The target is the archaeal DNA-directed RNA polymerase subunit Rpo5: MPRKFDVLEHELVPKHVLLSKEEANRLLKAMGLKKSELPWIYSTDPVARALKAKPGDVIMIIRQSPTAGESVAFRLVMRG

The starting binder is an antibody Fv, with heavy and light variable domains: VH: QVQLVQSGAEVKKPGSSVKVSCKASGGLFGYEPSHWVRQAPGQGLEWMGEIIARFDMKDYNQRFKGRVTITADESTSTAYMELSSLRSEDTAVYYCARDLLQQTGPVLIIWGQGTLVTVSS VL: DIVMTQTPLSLSVTPGQPASISCRSSQSLLNSDGNTLLHWYLQKPGQSPQLLIYEVSNRYSGVPDRFSGSGSGTDFTLKISRVEAEDVGVYYCMQSTAFPYTFGQGTKLEIK

A model of the two together, with the target as the first chain:
């Protein structure tokens, strides 16, 4: 039986997708957003390091919620 | 792994319409662009258009503008392409394809099996 | 529209020999972000197209290393260092720098 925190980590940890520049530009344009309007994540953040994200990259975060269903957030990678 | 399964072959008369479906399993359907590409018998590939389903954001090849309607249904993870005012020159295999969000940029990574549409009187 | 021109349109190769396919675009495929959005596909007989190379020179997952891409600006090349029987089919270059996305006419590769 897997440990409880391993199951929660697997099932509840939001998925992080490192977007290409073109993918990010298209999705942000579709949402009416600029990169300058995004919340930040530093390149030294453990998630950003795991994705090998560089400053200027955009990370898409996909979160499953019992009440809201799927929700999506974006983070601009900043030099840390 | 994303898989795309298309609706079956169709035979149509000139002047009618056809609607081809493309059901996706896996992936981020609402955010990954769904594309349509056709291939006339013995000919090359021709991009028809795309949709980003979550935003209903569409782009069409202008040579088809006015005859092609691309839609999507997030609840069933299915993209649709409807081509109206069919002519014999529209006889082709119609493919759906997906641009996956894998830092590869806008590129058609996964393709459906194709749907043959035959237009004949 | 960006016109993509492939040469040759047909290629017959003895197994184990190299093959080279050229693709030329009517305008630069370099986008404003510094990426060159030129891709290569293989359509094997009776199958859907499959991605081989993206952004000029990057092999897609599972593509053998005998396939390589090169080029810049408007001139691009796909090379197969040693052609195998499974490589038969039609090769297409494709650009996604500007709508409408466009493909080359295709290069048919056959085994002698």
């Amino acid at each position: 039986m897997p440990r409880k925190f391993d199951v929660l980590e697997h099932e509840l940890v939001p998925k992080h997708v490192l977007l290409s520049k073109e993918e990010a530009n298209r999705l942000l344009k579709a949402m009416g957003l600029k990169k300058s309007e995004l919340p930040w994540i530093y390149s030294t953040d453990p998630v950003a390091r795991a994705l090998k994200a560089k400053p200027g990259d955009v990370i898409m975060i996909i979160r499953q919620s019992p009440t809201a269903g799927e929700s999506v957030a974006f983070r601009l990678v900043m030099r840390g | 792994q994303v898989q795309l399964v298309q609706s079956g072959a169709e035979v149509k008369k000139p002047g009618s319409s056809v609607k081809v479906s493309c059901k996706a399993s896996g992936g981020l359907f609402g955010y990954e662009p769904s594309h349509w590409v056709r291939q006339a018998p013995g000919q090359g590939l021709e991009w028809m258009g795309e949709i980003i389903a979550r935003f209903d954001m569409k782009d069409y090849n202008q040579r088809f503008k006015g005859r092609v309607t691309i839609t999507a249904d997030e609840s069933t993870s299915t993209a649709y392409m409807e081509l109206s005012s069919l002519r014999s020159e529209d006889t082709a295999v119609y493919y759906c394809a997906r641009d996956l969000l894998q830092q590869t940029g806008p590129v058609l990574i996964i393709w459906g099996q194709g749907t043959l549409v035959t237009v004949s009187s | 529209d960006i016109v993509m021109t492939q040469t040759p349109l047909s290629l017959s190769v003895t197994p184990g020999q190299p093959a080279s396919i050229s693709c030329r675009s009517s305008q630069s495929l370099l986008n404003s972000d510094g990426n060159t959005l030129l891709h290569w596909y293989l359509q094997k007989p009776g199958q859907s197209p499959q991605l081989l190379i993206y952004e000029v020179s990057n092999r897609y997952s599972g593509v053998p290393d005998r396939f390589s891409g090169s080029g810049s600006g408007t001139d691009f090349t796909l090379k197969i260092s040693r052609v195998e029987a499974e490589d038969v089919g039609v090769y297409y270059c494709m650009q996604s720098t500007a709508f409408p996305y466009t493909f080359g006419q295709g290069t048919k590769l056959e085994i002698k």

The site on the target has a helical part, where Lys21, Glu22, Glu23, Arg26 and Lys29 carry charges alongside nonpolar Leu27, Ala30 and Met31. Nearby, the target's Leu19 in a loop and Met60, Ile62, Val72 and Phe74 in strands add hydrophobic surface. Numbering runs sequentially along each chain, following no antibody scheme, and binder residues are marked heavy or light. All structures and binding effects here are computed, not measured.

The first step tries heavy Pro33→Val + light Asp33→Asn. The predicted effect on binding, judged against the starting design, is a reduction. The mutations remove a backbone-constraining proline from CDR-H1 and a negative charge from CDR-L1. Neither this variant nor the starting design can be placed reliably on the target, so contacts cannot explain the drop. Both mutations are discarded.

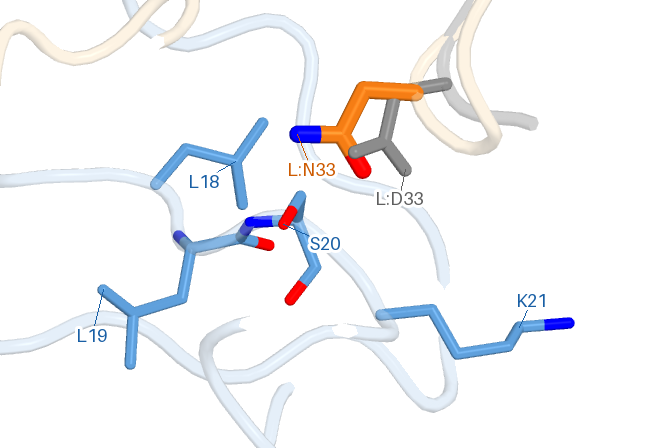
Light Asp33→Asn near target Leu18, Leu19, Ser20 and Lys21, with the old binder laid onto the new pose, the old side chain gray, the new one orange and target residues blue. These views use one predicted model apiece and draw its polar contacts as dashes; the description keeps to bonds found in a majority of the models.

Next comes heavy Gln102→Gly + light Phe99→Tyr, and the modeled interaction with the target is essentially unaffected. CDR-H3 loses a polar side chain, while an aromatic ring in CDR-L3 gains a hydroxyl. Where the antibody sits remains uncertain, and the starting design stays.

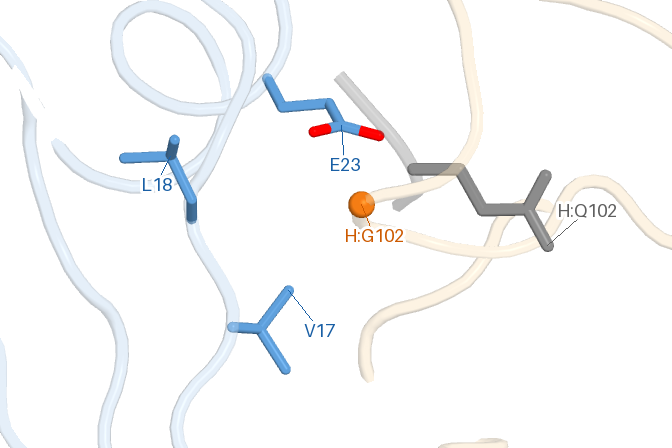
Heavy Gln102→Gly, with target Val17, Leu18 and Glu23.

With heavy Gln103→Phe + heavy Gly105→Tyr in place, the binder is predicted to underperform the starting design. Two large rings enter CDR-H3, one replacing a flexible glycine. They may restrict the loop's shape, though there is no dependable complex in which to check this. Neither is kept.

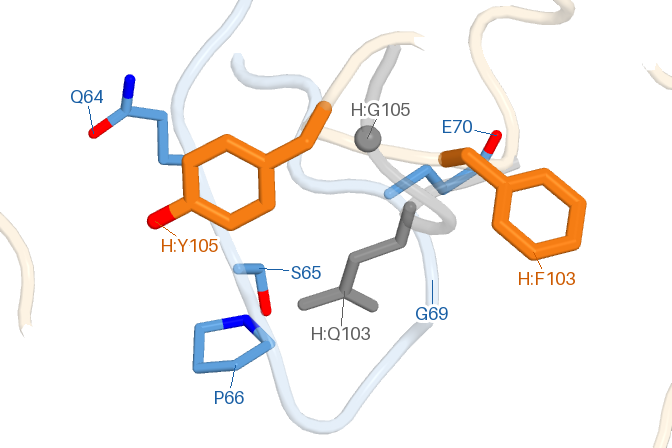
Heavy Gln103→Phe + heavy Gly105→Tyr near target Gln64, Ser65, Pro66 and Glu70, with the old binder laid onto the new pose.

Introducing heavy Gln102→Gly + heavy Leu108→Ile is expected to raise binding to the target. The antibody now settles into a defined position, with the backbone of heavy Gly102 hydrogen bonding to target Glu23. Heavy Ile108, also in CDR-H3, makes no lasting contact. Glycine may let the loop bring its backbone up to the acid, but it brought no gain alongside light Tyr99, so the credit belongs to the pair. This becomes the best design so far.

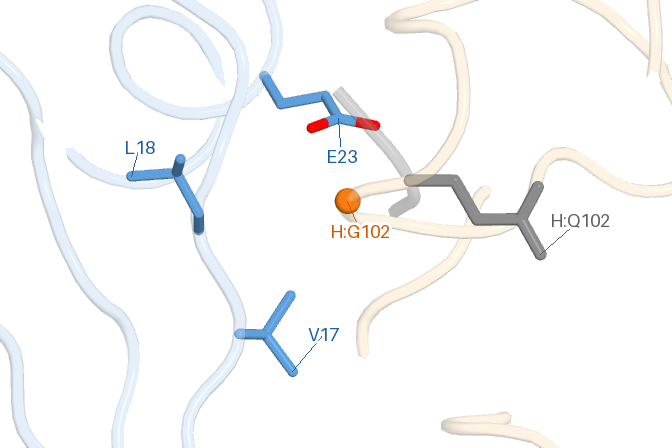
Heavy Gln102→Gly beside target Val17, Leu18 and Glu23.

The modeled complex suggests that heavy Leu101→Lys + light Asp33→Leu, versus the best design so far, loosens binding greatly. Heavy Leu101 in CDR-H3 nestles against target Leu19, Glu23 and Leu27, a largely nonpolar setting where a lysine's charge could be costly to bury. Leucine at light 33, meanwhile, cannot reproduce the aspartate's hydrogen bond to target Asn25. The variant has no reliable placement and is dropped.

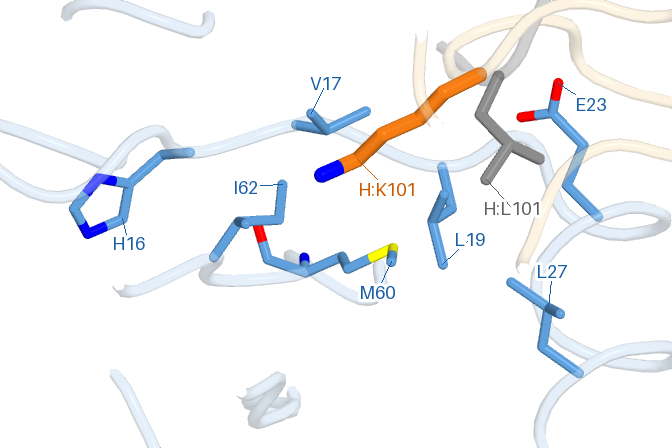
Heavy Leu101→Lys among target Leu19, Glu23, Leu27 and Met60, with the variant laid onto the earlier design's pose.

On the next prediction, heavy Gly102→Arg + heavy Ile108→Phe would make binding much weaker. Arginine might seem a natural partner for target Glu23, but the existing bond comes from the backbone, and a long side chain could disturb that close approach. Phenylalanine may also crowd the loop. The complex loses its definition, so heavy Gly102 and Ile108 stay.

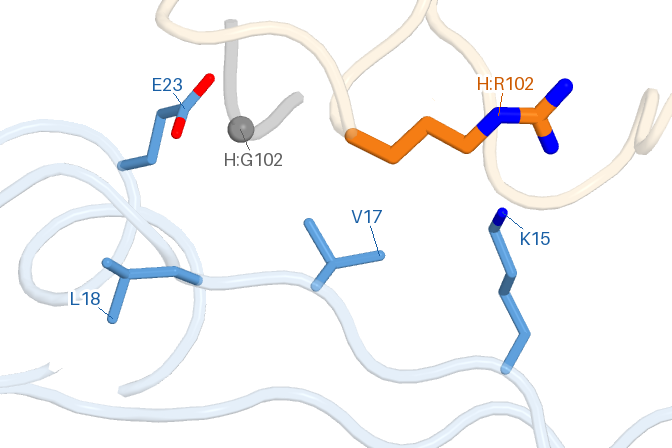
Heavy Gly102→Arg, with target Lys15, Val17, Leu18 and Glu23.

The computed effect of heavy Leu100→Tyr + heavy Gln103→Thr, judged against the best design so far, is a reduction in binding. Both original CDR-H3 residues only graze target Glu23, yet replacing them leaves the antibody's position unresolved. Such faint contacts do not account for the loss, and the pair is set aside.

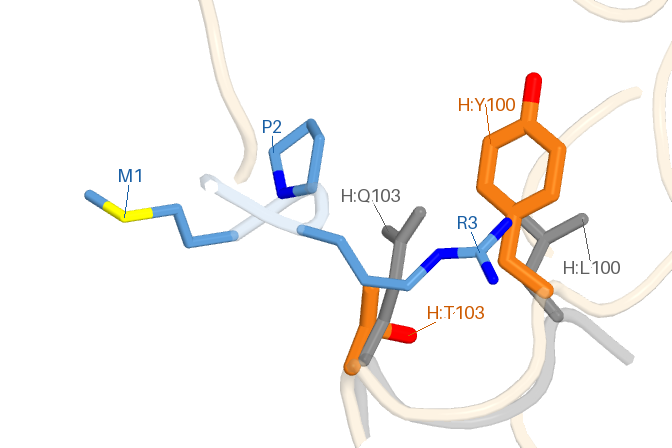
Heavy Leu100→Tyr + heavy Gln103→Thr, with target Met1, Pro2 and Arg3.

The predicted interaction between the target and the heavy Tyr31→Met + heavy Gly105→Asn variant suffers. Heavy Tyr31 in CDR-H1 lies against target Leu27, Met60 and Val72, and a flexible methionine may cover that hydrophobic patch less well than a broad ring. Heavy Gly105 only skims target Ser20 and Glu23 but could matter for loop shape. No clear binding mode survives, and neither mutation is retained.

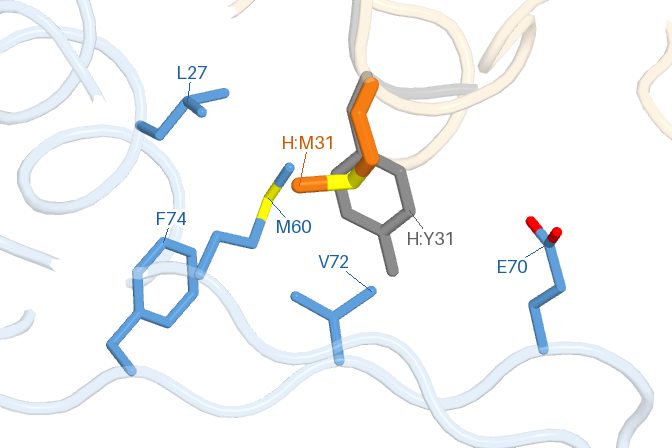
Heavy Tyr31→Met, with target Leu27, Met60, Val72 and Phe74.

Carrying heavy Leu28→Met + heavy Leu101→Asp, the binder underperforms the best design so far in the prediction. Heavy Leu28 in CDR-H1 rests on target Ile62, and methionine is a mild substitute. Aspartate at heavy 101 is more drastic, putting a negative charge by target Leu19, Leu27 and the acidic Glu23. The variant cannot be positioned with confidence and is dropped. Both charges have now fared poorly at heavy 101, suggesting a need for a nonpolar side chain, although neither was tried alone.

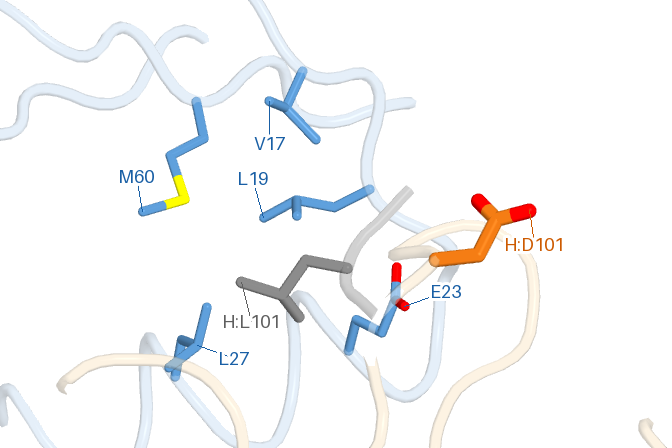
Heavy Leu101→Asp among target Leu19, Glu23, Leu27 and Met60, with the variant laid onto the earlier design's pose.

Introducing light Asp33→Asn by itself is predicted to raise binding. The aspartate leans on target Lys21 and hydrogen bonds to target Asn25, but sits close to the like charge of target Glu22. Asparagine has nearly the same shape without the charge. It stays against Lys21 and hydrogen bonds to Glu22 instead, and light Asn35 now bonds to that glutamate too. Trading repulsion for hydrogen bonding probably explains the gain, even though light Glu55 ends up near target Glu22. The mutation is carried forward; its showing in the first step came with another mutation and a different background.

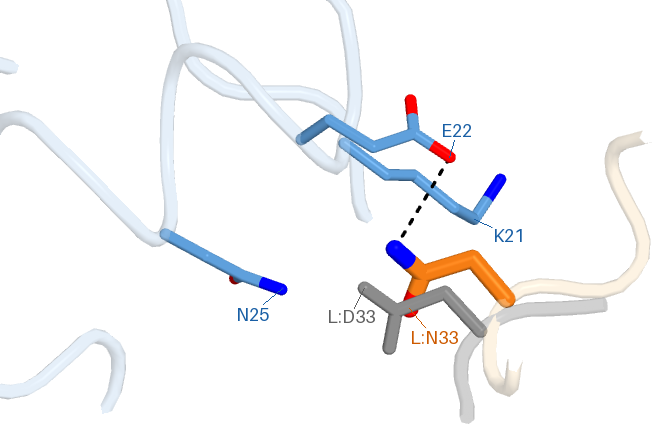
Light Asp33→Asn, with target Lys21, Glu22 and Asn25.

Modeling suggests that heavy Ile52→Trp + light Phe99→Glu loosens binding sharply. Heavy Ile52 in CDR-H2 and light Phe99 each just brush target Arg26. In principle tryptophan could stack on an arginine and glutamate could pair with it, but no trustworthy complex emerges. The tryptophan may be too bulky, or the light chain may need its ring. Both mutations are left behind.

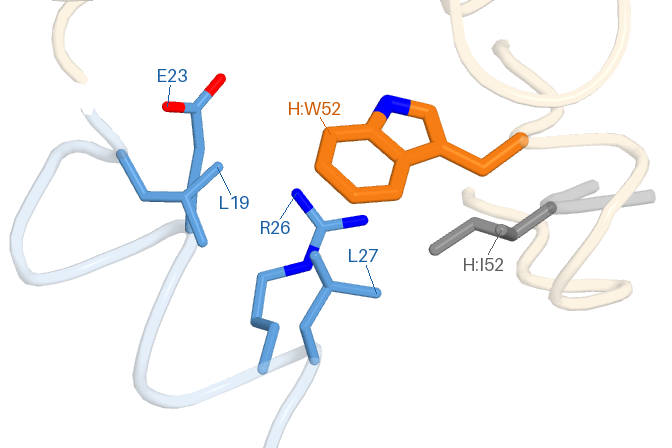
Heavy Ile52→Trp, with target Leu19, Glu23, Arg26 and Leu27.

In the heavy Gln103→Glu + light Asn35→Asp variant, the computed interaction with the target suffers. Heavy 103 has no persistent contact before or after. Light Asn35 in CDR-L1, however, hydrogen bonds to target Glu22, and aspartate loses that contact, plausibly through repulsion. Packing also disappears between light Asn33 and target Glu22, and between heavy Leu101 and target Met60. The amides stay.

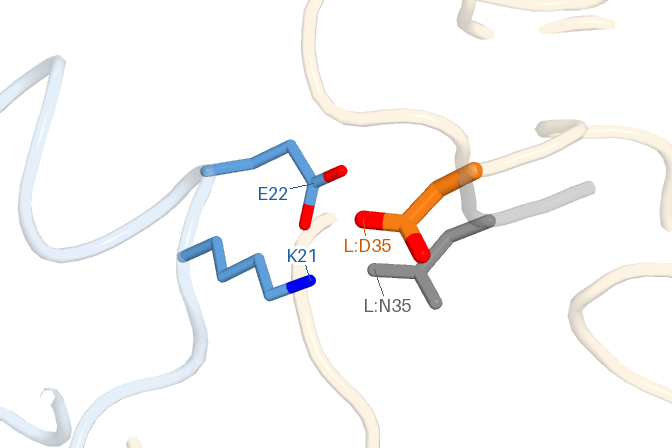
Light Asn35→Asp, with target Lys21 and Glu22.

With heavy Leu100→Arg + light Leu37→Arg in place, the binder is predicted to fall far short of the best design so far. Heavy Leu100 sits at the fringe of target Glu23, and light Leu37 in CDR-L1 at the fringe of target Glu22. Arginines offer complementary charge, yet the antibody no longer finds a clear position. Perhaps the leucines support the loops where long charged side chains do not fit. The pair is rejected.

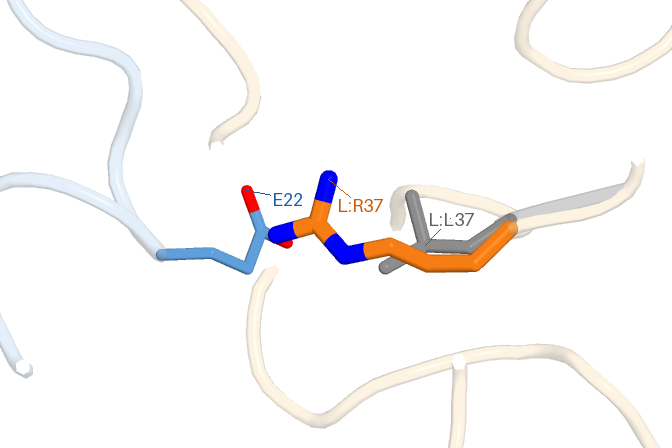
Light Leu37→Arg near target Glu22, with the variant laid onto the earlier design's pose.

Introducing heavy Met57→Phe + light Phe99→Tyr is expected to raise binding. In CDR-H2, methionine reaches only target Ala30, whereas the ring covers target Lys29 as well. The new hydroxyl on light Tyr99 turns a marginal contact with target Arg26 into a hydrogen bond. Elsewhere, heavy Ile52 gains contact with target Leu27, and heavy Tyr31 shifts from target Met60 to Phe74. Each mutation offers a plausible benefit, but their shares cannot be separated. Both join the best design so far.

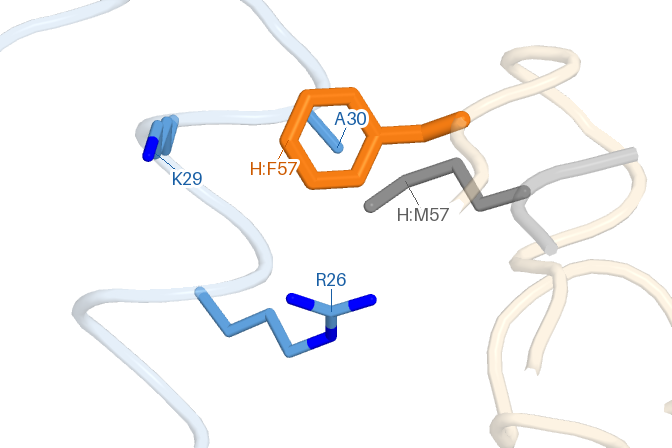
Heavy Met57→Phe, with target Arg26, Lys29 and Ala30.

The modeled complex suggests that heavy Phe57→Met + light Asn35→Lys loosens binding by a wide margin. Light Lys35 forms a salt bridge with target Glu22, and heavy Arg54 gains one with target Glu70. But heavy 57 lets go of target Lys29, heavy Tyr31 of target Leu27 and Phe74, and heavy Ile52 of target Leu27. The new ion pairs apparently cannot repay the lost packing, and the variant is discarded.

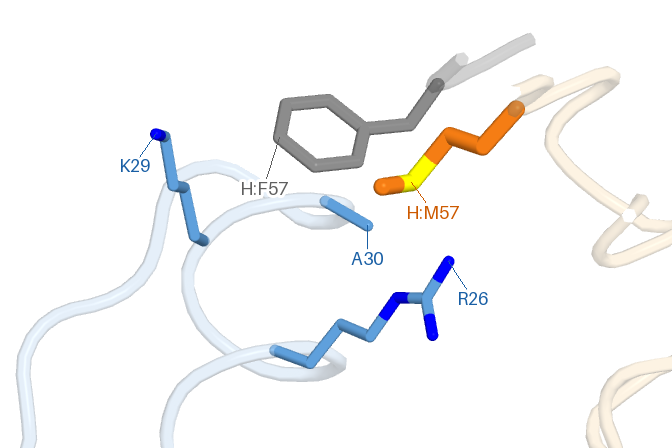
Heavy Phe57→Met, with target Arg26, Lys29 and Ala30.

As predicted here, heavy Gly30→Asn + light Asn35→Lys would make binding weaker. Heavy 30 in CDR-H1 holds no stable contact in either form. Light Lys35 again swaps the hydrogen bond to target Glu22 for a salt bridge, while light Tyr99 loses its bond to target Arg26. Neither mutation is kept. Variants with either charge at light 35 have lost ground, which hints that a compact neutral amide fits best, though each carried a second mutation.

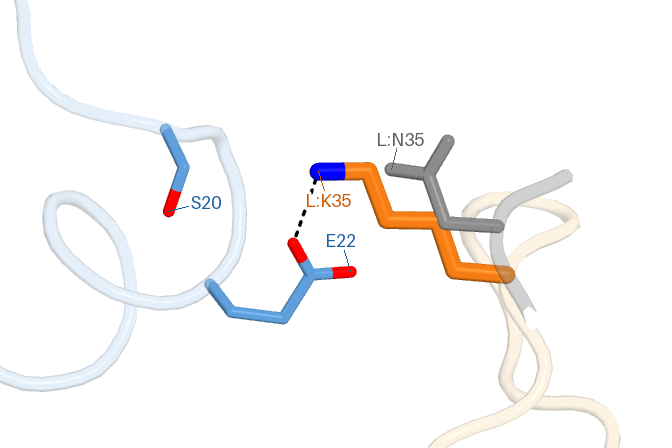
Light Asn35→Lys, with target Ser20 and Glu22.

The predicted effect of heavy Leu28→Phe + heavy Tyr31→Val on binding is a large reduction. Heavy 28 keeps target Ile62 but exchanges target Met60 for Lys15. The small valine at heavy 31 meets target Met60 and Val72, giving up the tyrosine's reach to target Leu27 and Phe74. The disturbance spreads: heavy Ile52 leaves target Arg26, heavy Leu101 leaves target Leu19, and heavy Asp99 comes near the like charge of target Glu23. Size and shape seem to matter here as well as hydrophobicity, and the pair is dropped.

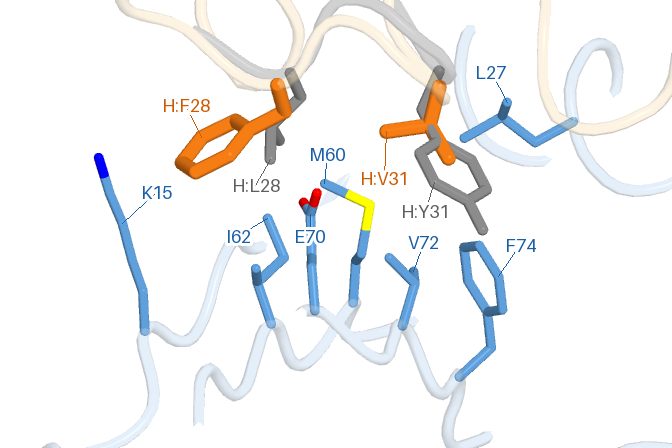
Heavy Leu28→Phe + heavy Tyr31→Val, with target Lys15, Leu27, Met60, Ile62, Val72 and Phe74.

The best design overall carries heavy Met57→Phe + heavy Gln102→Gly + heavy Leu108→Ile + light Asp33→Asn + light Phe99→Tyr. It is predicted to bind far better than the starting design, with moderate confidence in the modeled interface.

Its sequence is: VH: QVQLVQSGAEVKKPGSSVKVSCKASGGLFGYEPSHWVRQAPGQGLEWMGEIIARFDFKDYNQRFKGRVTITADESTSTAYMELSSLRSEDTAVYYCARDLLGQTGPVIIIWGQGTLVTVSS VL: DIVMTQTPLSLSVTPGQPASISCRSSQSLLNSNGNTLLHWYLQKPGQSPQLLIYEVSNRYSGVPDRFSGSGSGTDFTLKISRVEAEDVGVYYCMQSTAYPYTFGQGTKLEIK

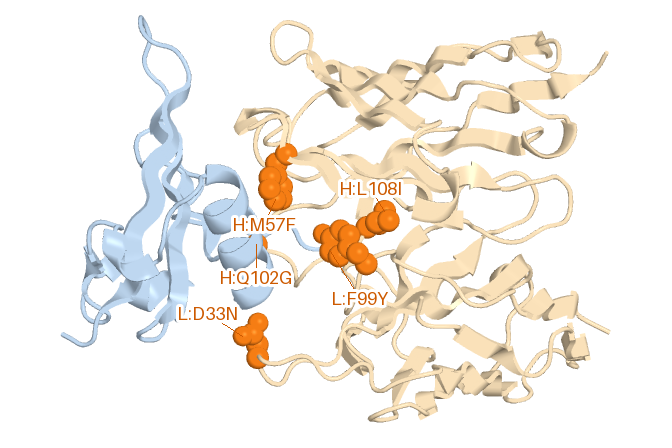
The whole final complex, with the target pale blue, the binder pale orange and side chains that differ from the start as orange spheres.

Against this target, the predictions favor well-fitted hydrophobic side chains on the heavy chain. Heavy Leu101 lies across target Leu19, Glu23, Leu27 and Met60, the ring of heavy Tyr31 spans target Leu27, Val72 and Phe74, and heavy Leu28 covers target Met60 and Ile62. Along the helix, heavy Ile52 meets target Arg26 and Leu27, while aromatic heavy Phe55 and Phe57 cover target Lys29 through Met31.

For the target's acids, the predictions favor neutral hydrogen bond partners: the amides of light Asn31, Asn33 and Asn35 around target Glu22, with heavy Pro106 alongside, and the backbone of heavy Gly102 at target Glu23. Target Arg26 takes a salt bridge from heavy Glu50 and a hydrogen bond from light Tyr99.

Since most mutations came in pairs, what to avoid is less certain. The predictions disfavor charge at heavy 101 or light 35, an acid at light 33, bulky replacements at heavy 52 or 102, and loss of the ring at heavy 31. They also give no support to adding lysine or arginine merely because a target glutamate is near.